User: The target is a phospholipase A2-like domain-containing protein from Bacillales.

Target sequence: MRRQRKAAFCFPGGYRWCGPGCSGPGEPINDVDAICKEHDLCYRRTGDHCKCDQAFLERMQLKIDPTTVKGRHARTMYHYMRYQSLFTCGFRKM

Starting antibody Fv, numbered sequentially along each chain: VH: DVQLVESGGGLVQPGGSRKLSCAASGFTFSRHSMHWVRQAPEMGLEWVAYIDPFGEYPYYGDTVKGRFTISRDNPKNTLFLQMTSLRSEDTAMYYCARLDLPDVTKSDYRTYWGQGTSVTVSS VL: NIMLTQSPSSLAVSAGERVTMSCKSTQSVLDSADKKNYLAWYQQKPGQSPKLLIYWASTRASGVPDRFTGSGSGTDFTLTINSVQPEDLAVYYCHQQYDGRTFGGGTKLEIK

Co-folded model of the target and the binder:
């Protein structure tokens, strides 16, 4: 199950796909981590950061649940990505 | 200060319906998930329902699923619990609660409970 | 669903005595991502709403006296009151918010 990953800064605690340079390997630890995996794969496959960020925000908002640790992590990740998307999406519209 | 005030309880017959309200103040209601928790006479606490800040994702305990509906009116700072097909085992004090999880970035952590409203299901 | 079993269901002690009560879950409430146990303890005095005492299994809420101590991890948790005071007359509930939202059945503490 555990695999070594280089130069990864995964989201706190043990996420495998959420965070800068955090790209597996292995199965996502939960549905929040799975959204992060899909976002990472979207970047690799399309290179269209704005579109990938928007898809992430739509999916992550559905998983926001501040009454659980997972839901709170989802909220944190959602806000981070929403902020990032202002730069990736706004720049493209010029 | 945070205040939660429940209303709408009372006596109801088995099979009947009742809608509970909870008036919220002292915080930005639309930014917090909300819960209903009940307590039958001389019994323990039972979590009943959850709803997210946007009113999009309700969740229910197994004992009430399919019979109760949680909802919120954010402009009016009000939480609701619509109860239908009521049974004697639904007799309880019903609490409105804000049960945020602890967040290490906050200097203080509290949960907030109303005083409750009583529902009695009896013929 | 994660179920919580508390024991004993009730006990009576004299003021100044040390009490210990147990909460056991059917599944771990330790979040593998953040390594926190999402297990809380509540105090409910007669005629009052529940009041949070302990969260993350062992962290005292603000304003809670240090005689209240929470411990344990995973599936086994303990609340200890080192020197019980008359005002500690209450029912004590454990509550988990890891997966679902579940309360234990409660432990009623009486002071002689």
């Amino acid at each position: 199950m555990r695999r070594q990953r280089k130069a990864a800064f995964c989201f706190p605690g043990g996420y495998r796909w959420c965070g800068p340079g955090c790209s597996g390997p292995g199965e996502p630890i939960n549905d929040v981590d799975a959204i992060c995996k899909e976002h990472d794969l979207c970047y690799r496959r399309t290179g269209d950061h704005c579109k990938c960020d928007q898809a992430f925000l739509e999916r992550m908002q559905l998983k926001i649940d501040p009454t659980t640790v997972k839901g709170r992590h989802a909220r944190t990740m959602y806000h981070y990505m929403r902020y990032q998307s202002l730069f990736t999406c706004g720049f493209r519209k010029m | 200060d945070v205040q939660l005030v429940e209303s709408g309880g009372g006596l109801v017959q088995p099979g009947g319906s009742r809608k509970l309200s909870c008036a919220a103040s002292g915080f930005t209601f639309s930014r917090h998930s909300m819960h209903w928790v009940r307590q039958a006479p001389e019994m323990g606490l039972e979590w009943v329902a959850y709803i997210d800040p946007f009113g999009e994702y309700p969740y229910y305990g197994d004992t009430v699923k399919g019979r109760f509906t949680i909802s919120r009116d954010n402009p009016k700072n009000t939480l609701f619990l619509q109860m239908t097909s009521l049974r004697s085992e639904d007799t309880a004090m019903y609490y409105c609660a804000r049960l945020d999880l602890p967040d290490v970035t906050k200097s203080d952590y509290r949960t907030y409970w109303g005083q409750g409203t009583s529902v009695t299901v009896s013929s | 669903n994660i179920m919580l079993t508390q024991s004993p269901s009730s006990l009576a002690v004299s003021a100044g005595e040390r009490v210990t009560m147990s909460c056991k879950s059917t599944q771990s409430v330790l979040d593998s991502a953040d390594k926190k146990n999402y297990l809380a303890w509540y105090q409910q005095k007669p005629g009052q709403s529940p009041k949070l005492l302990i969260y993350w299994a062992s962290t005292r809420a603000s304003g809670v006296p240090d005689r209240f101590t929470g411990s344990g991890s995973g599936t086994d948790f303990t609340l200890t009151i080192n020197s019980v005071q008359p005002e500690d007359l209450a029912v004590y509930y454990c509550h988990q918010q890891y997966d679902g939202r579940t309360f234990g059945g409660g432990t009623k503490l009486e002071i002689k």

Model: Every structure and binding effect here is a computer prediction, not a measurement.

User: How would you describe the predicted impact of heavy-chain Y57F+L101F on binding?

Model: Negative, most likely, so the starting design remains the incumbent. Tyr57 in CDR-H2 grazes the target's Gln61 and Leu62, while Leu101 in CDR-H3 rests against its Val69. The variant cannot be placed reliably. A rigid ring may fit poorly where leucine sits, but the lost tyrosine hydroxyl could also matter.

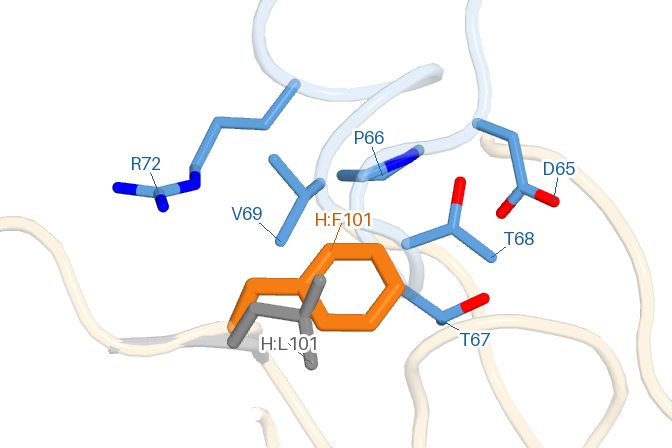
Heavy-chain L101F overlaid on the earlier pose near target Thr67, Val69 and Arg72, with the old side chain gray, the new one orange and the target blue. Each close-up shows one of several predicted models, with close polar atoms joined by dashes; the text follows the consensus of the predictions, so the two can differ.

User: Is heavy-chain R110K with light-chain S32E+R101P predicted to be worse at binding than the incumbent?

Model: Yes, it is predicted to be worse. Heavy-chain Arg110 has no lasting contact, light-chain Ser32 in CDR-L1 brushes target Gly13, and light-chain Arg101 in CDR-L3 lies against target Thr67. The swaps alter both charge and backbone flexibility, but no dependable pose shows which matters.

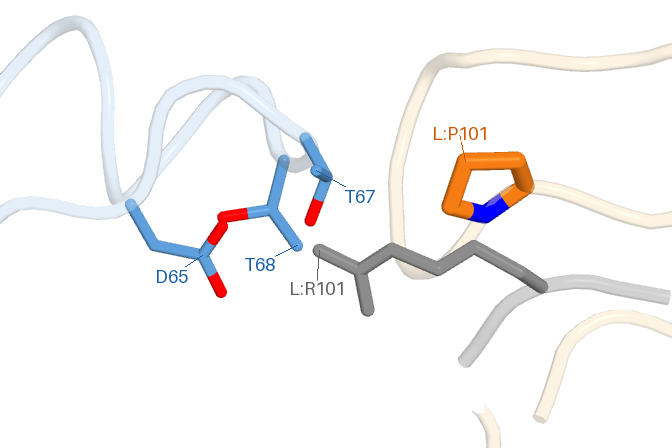
Light-chain R101P near target Asp65, Thr67 and Thr68.

User: What is the expected binding outcome of heavy-chain S33R?

Model: Probably diminished binding. Ser33 in CDR-H1 makes no stable contact, so there is little to lose directly, yet the arginine variant has no trustworthy pose. A long, charged side chain may crowd a spot that needs something small.

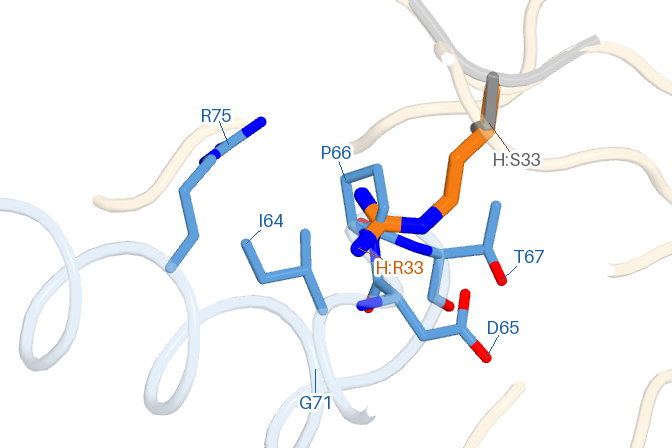
Heavy-chain S33R overlaid on the earlier pose near target Ile64, Asp65, Pro66 and Thr67.

User: Would heavy-chain S107D with light-chain S32N be expected to raise or lower binding?

Model: Neither; predicted binding is about the same, and the incumbent stays. Heavy-chain position 107 in CDR-H3 has no persistent contact with either side chain. Light-chain Asn32 gives up serine's faint touch on target Gly13, apparently at little cost.

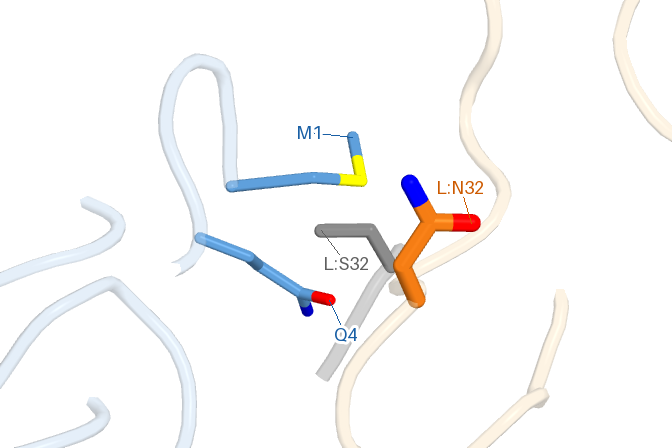
Light-chain S32N near target Met1 and Gln4, with the old binder overlaid on the new pose.

User: Imagine a version differing only by light-chain Y38Q+R101M. How would its modelled affinity compare?

Model: Its predicted affinity is lower. Tyr38 in CDR-L1 sits against target Val69, and Arg101 against target Thr67; the variant's placement is uncertain. Glutamine lacks a flat ring to cover valine, and methionine lacks arginine's charged tip. Either could be responsible.

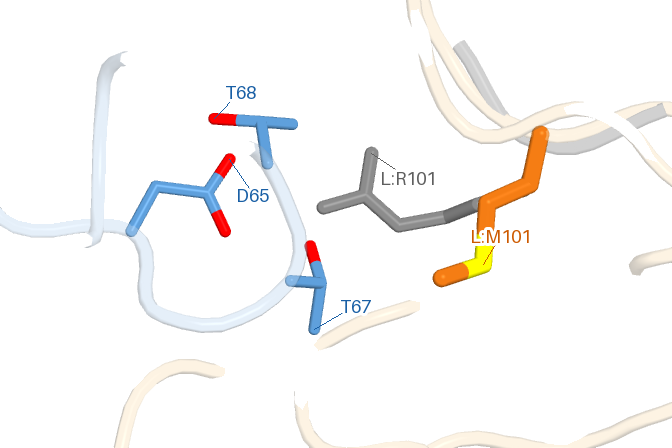
Light-chain R101M overlaid on the earlier pose near target Asp65, Thr67 and Thr68.

User: Explain what heavy-chain F54N+Y59I with light-chain Q97S does to computed binding.

Model: It enhances predicted binding and becomes the incumbent. In CDR-H2, position 54 stays out of steady contact, while Ile59 meets target Asp65, a contact tyrosine lacks. In CDR-L3, Gln97 only skims target Thr67 and Val69, whereas Ser97 forms a backbone-to-backbone hydrogen bond with Val69.

The pose also shifts. Light-chain Ser32 hydrogen-bonds to the backbone of target Gly14, Tyr98 pairs backbones with target Lys70, and Asp99 settles against that lysine. Smaller side chains may let the loops approach more closely, though no single swap can take the credit.

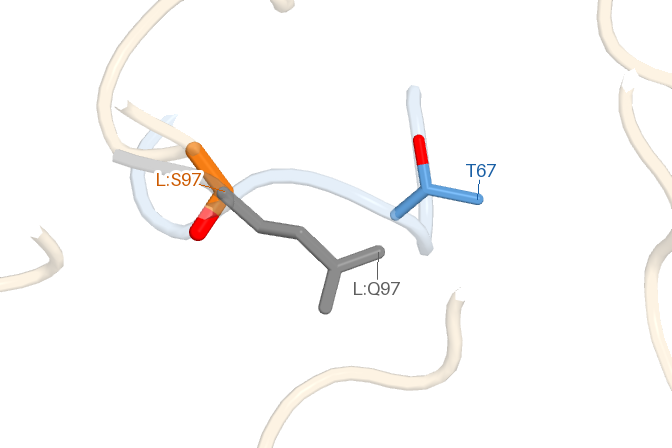
Light-chain Q97S near target Thr67.

User: What impact does light-chain A33S+Y98L+R101S have?

Model: Strongly negative, most likely. In the incumbent, Ala33 contacts target Pro12, Tyr98 covers Val69 and bonds to the backbone of Val69 and Lys70, and Arg101 hydrogen-bonds to the Thr67 backbone. No reliable pose emerges for the variant. Leucine can still make backbone bonds, so lost ring packing or arginine's lost reach are plausible causes, as is added polarity beside Pro12.

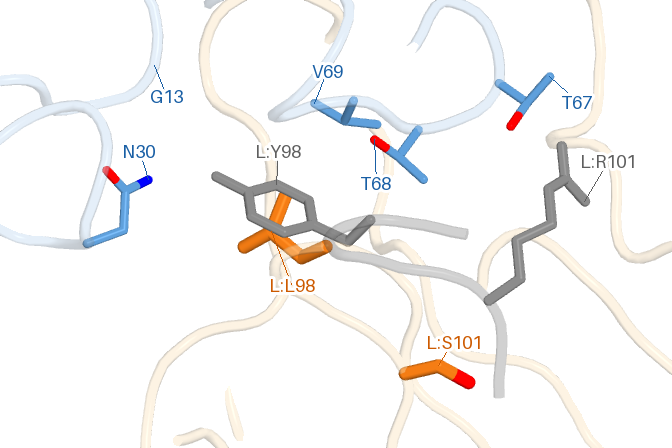
Light-chain Y98L+R101S near target Gly13, Thr67, Thr68 and Val69.

User: Is heavy-chain I59Y with light-chain S97R+R101P worse than the incumbent?

Model: Yes, it is predicted to be far worse. The swaps replace the residues that meet target Asp65, Val69 and Thr67, respectively, and the variant finds no convincing position. Tyrosine and arginine add bulk, while proline lacks hydrogen-bond donors, but these effects cannot be separated.

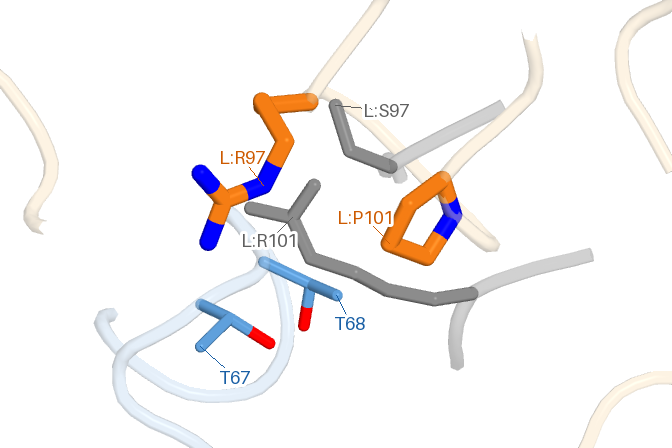
Light-chain S97R+R101P near target Thr67 and Thr68.

User: What outcome is expected from light-chain Y38D+S97R?

Model: Greatly diminished binding is predicted. Both original residues engage target Val69, Tyr38 by packing and Ser97 through its backbone. The variant's pose is unresolved, but two charged side chains seem poorly suited to surrounding a hydrophobic valine.

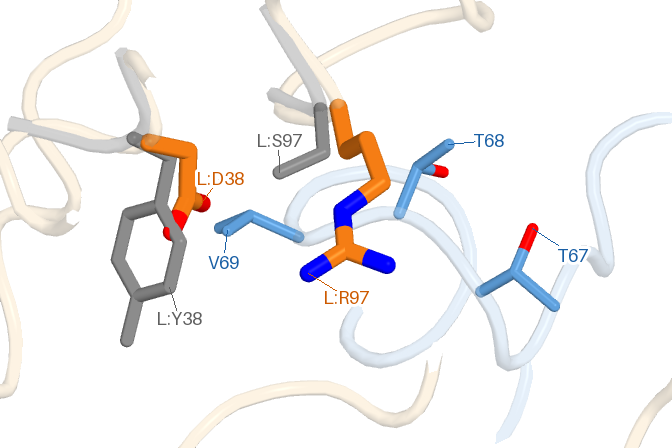
Light-chain Y38D+S97R overlaid on the earlier pose near target Thr67, Thr68 and Val69.

User: Would heavy-chain I59L with light-chain G100K be predicted to raise or lower binding?

Model: Lower it, most likely. Heavy-chain Ile59 lies against target Asp65, and light-chain Gly100 in CDR-L3 just reaches target Thr68. Without a credible pose for the variant, the cause is open: leucine branches differently, and lysine adds bulk while restricting the backbone more than glycine.

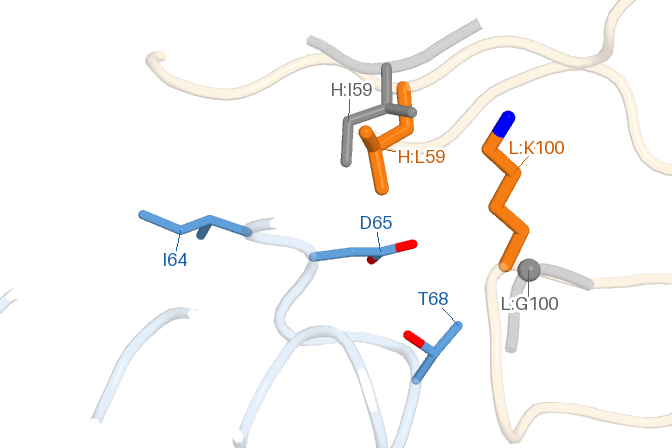
Heavy-chain I59L and light-chain G100K overlaid on the earlier pose near target Ile64, Asp65 and Thr68.

User: How would modelled affinity compare with heavy-chain Y57L alone?

Model: Predicted affinity is higher, making this the incumbent. Tyr57 only grazes target Gln61, whereas Leu57 nestles against target Pro66. As the only swap, it earns the credit, probably because leucine's compact hydrocarbon branch fits proline's nonpolar ring.

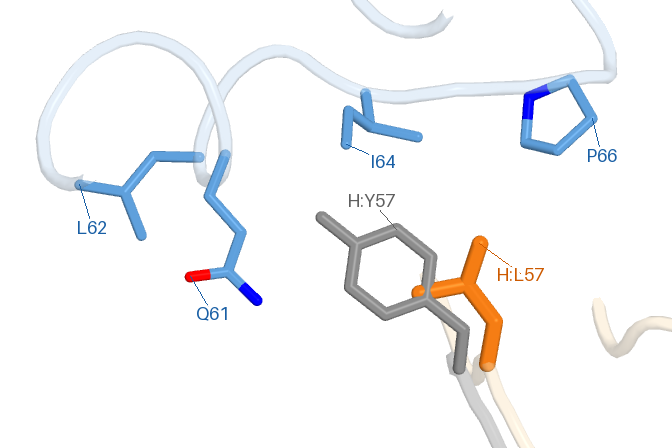
Heavy-chain Y57L near target Gln61, Leu62, Ile64 and Pro66.

User: What does light-chain S97Q+R101P do to computed binding?

Model: It leaves predicted binding roughly unchanged, so the incumbent stays. Gln97 loses the backbone bond to target Val69 and only brushes Arg72. Pro101 still touches target Thr67, without arginine's hydrogen bonds.

The pose shifts, and heavy-chain His35 loses Thr67 while heavy-chain Leu101 loses Thr67 and Thr68. In exchange, heavy-chain Leu57 reaches target Ile64, light-chain Tyr98 makes a backbone hydrogen bond to Arg72, and light-chain Asp99 meets Thr68. These gains may offset the losses, so proline is tolerable here, despite appearing in earlier losing combinations.

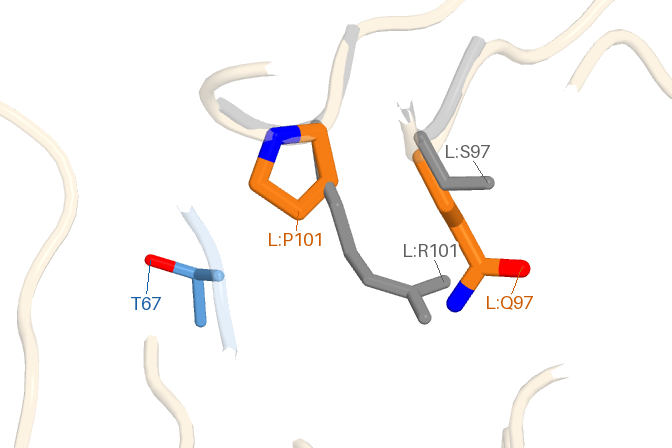
Light-chain S97Q+R101P near target Thr67, with the old binder overlaid on the new pose.

User: How would you describe the impact of heavy-chain L101N?

Model: Strongly negative, most likely. Leu101 now fits against target Thr67, Thr68 and Arg72, and with asparagine the complex cannot be modelled confidently. The two side chains are similar in size, which suggests this site needs a nonpolar surface rather than an amide requiring hydrogen-bond partners.

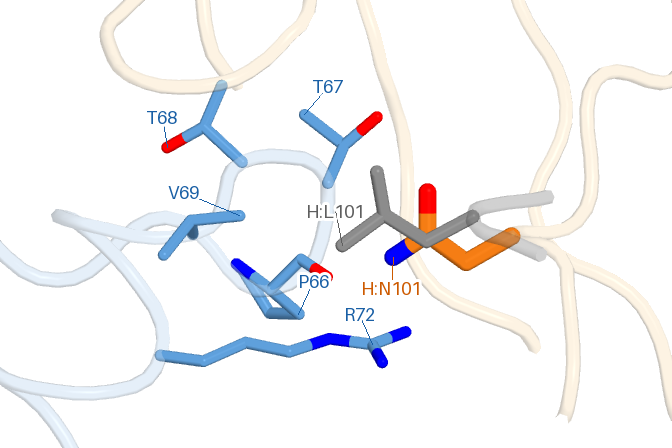
Heavy-chain L101N overlaid on the earlier pose near target Thr67, Thr68 and Arg72.

User: Is heavy-chain L57A+L101I with light-chain S32M worse than the incumbent?

Model: Yes, it is predicted to be worse. Heavy-chain Ala57 no longer holds target Pro66, and Ile101 keeps Thr67 and Arg72 but loses Thr68. Light-chain Met32 leans on target Gly13, but without a hydroxyl it forfeits serine's hydrogen bonds to the Gly13 and Gly14 backbone. Each loss may contribute.

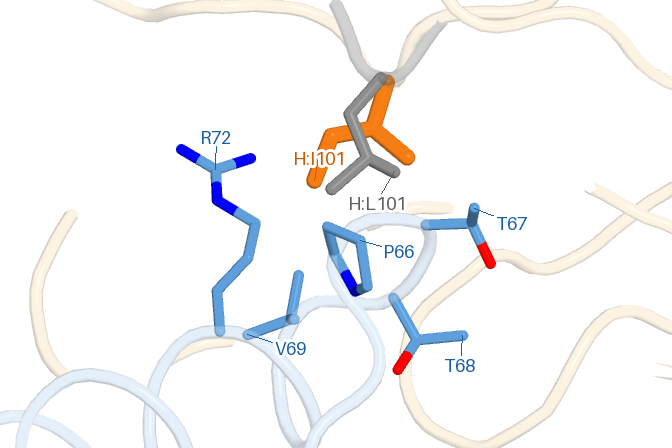
Heavy-chain L101I near target Thr67, Thr68 and Arg72.

User: What is the expected outcome of heavy-chain S33G+E56T?

Model: Much improved binding is predicted, and it becomes the incumbent. Neither position 33 in CDR-H1 nor 56 in CDR-H2 has a steady target contact before or after, but heavy-chain His35 gains a hydrogen bond to target Thr67. Glycine may make room for this, consistent with arginine faring poorly there. Removing glutamate's charge could also help, and the contacts alone do not explain so large a gain.

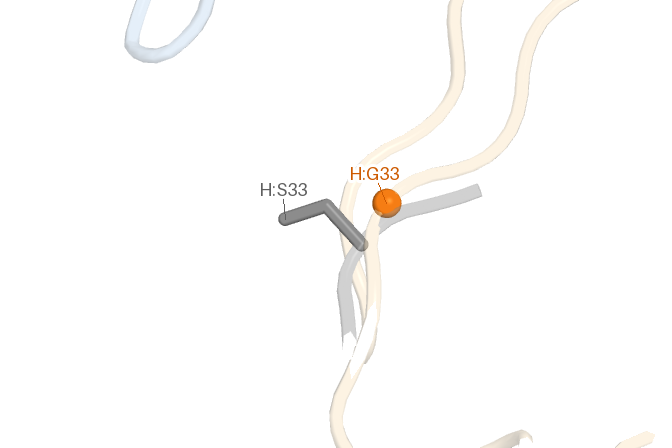
Heavy-chain S33G, with no target residue close enough to draw.

User: Would heavy-chain V104I be expected to raise or lower binding?

Model: Neither; it is predicted to leave binding about the same, and the incumbent stays. This CDR-H3 position makes no lasting contact as valine or isoleucine, so the extra carbon appears to have nothing to engage.

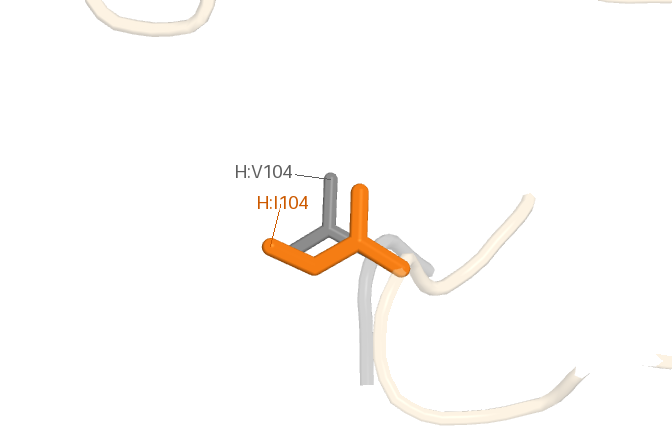
Heavy-chain V104I, with no target residue close enough to draw.

User: Which design is best overall?

Model: The one carrying heavy-chain S33G+F54N+E56T+Y57L+Y59I and light-chain Q97S. It is predicted to bind far better than the start, with a confidently modelled interface.

Final sequences: VH: DVQLVESGGGLVQPGGSRKLSCAASGFTFSRHGMHWVRQAPEMGLEWVAYIDPNGTLPIYGDTVKGRFTISRDNPKNTLFLQMTSLRSEDTAMYYCARLDLPDVTKSDYRTYWGQGTSVTVSS VL: NIMLTQSPSSLAVSAGERVTMSCKSTQSVLDSADKKNYLAWYQQKPGQSPKLLIYWASTRASGVPDRFTGSGSGTDFTLTINSVQPEDLAVYYCHQSYDGRTFGGGTKLEIK

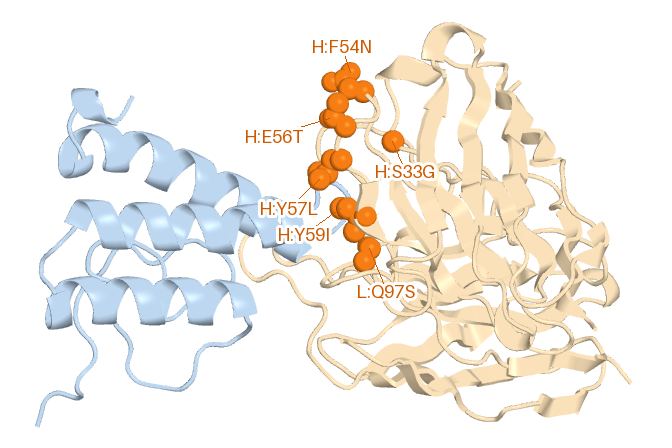
The whole final complex, with the target pale blue, the binder pale orange and side chains differing from the start as orange spheres.

User: What does this target want from a binder?

Model: The predictions favor a close fit around the target's Asp65 to Thr68 loop and the helix that follows. On the heavy chain, that means aliphatic side chains: Ile59 against Asp65, Leu57 against Pro66, and Leu101 against Thr67, Thr68 and Arg72. Tyr50 adds a ring over Pro66 and Thr67, which also hydrogen-bonds with heavy-chain His35 and light-chain Arg101.

On the light chain, they favor the rings of Tyr38 and Tyr98 around target Val69, with Ser97 and Tyr98 bonding to the helix backbone. Acidic Asp99 forms a salt bridge with target Lys70, and Asp31 hydrogen-bonds to His73. Small Ser32 and Ala33 meet the target's Pro12 to Gly14 loop.

The clearest things to avoid are asparagine at heavy-chain 101 and arginine at heavy-chain 33, each predicted to weaken binding on its own. Arginine at light-chain 97, polar replacements for light-chain Tyr38 and trimming heavy-chain Leu57 to alanine also look unfavorable, though that evidence comes only from combined swaps.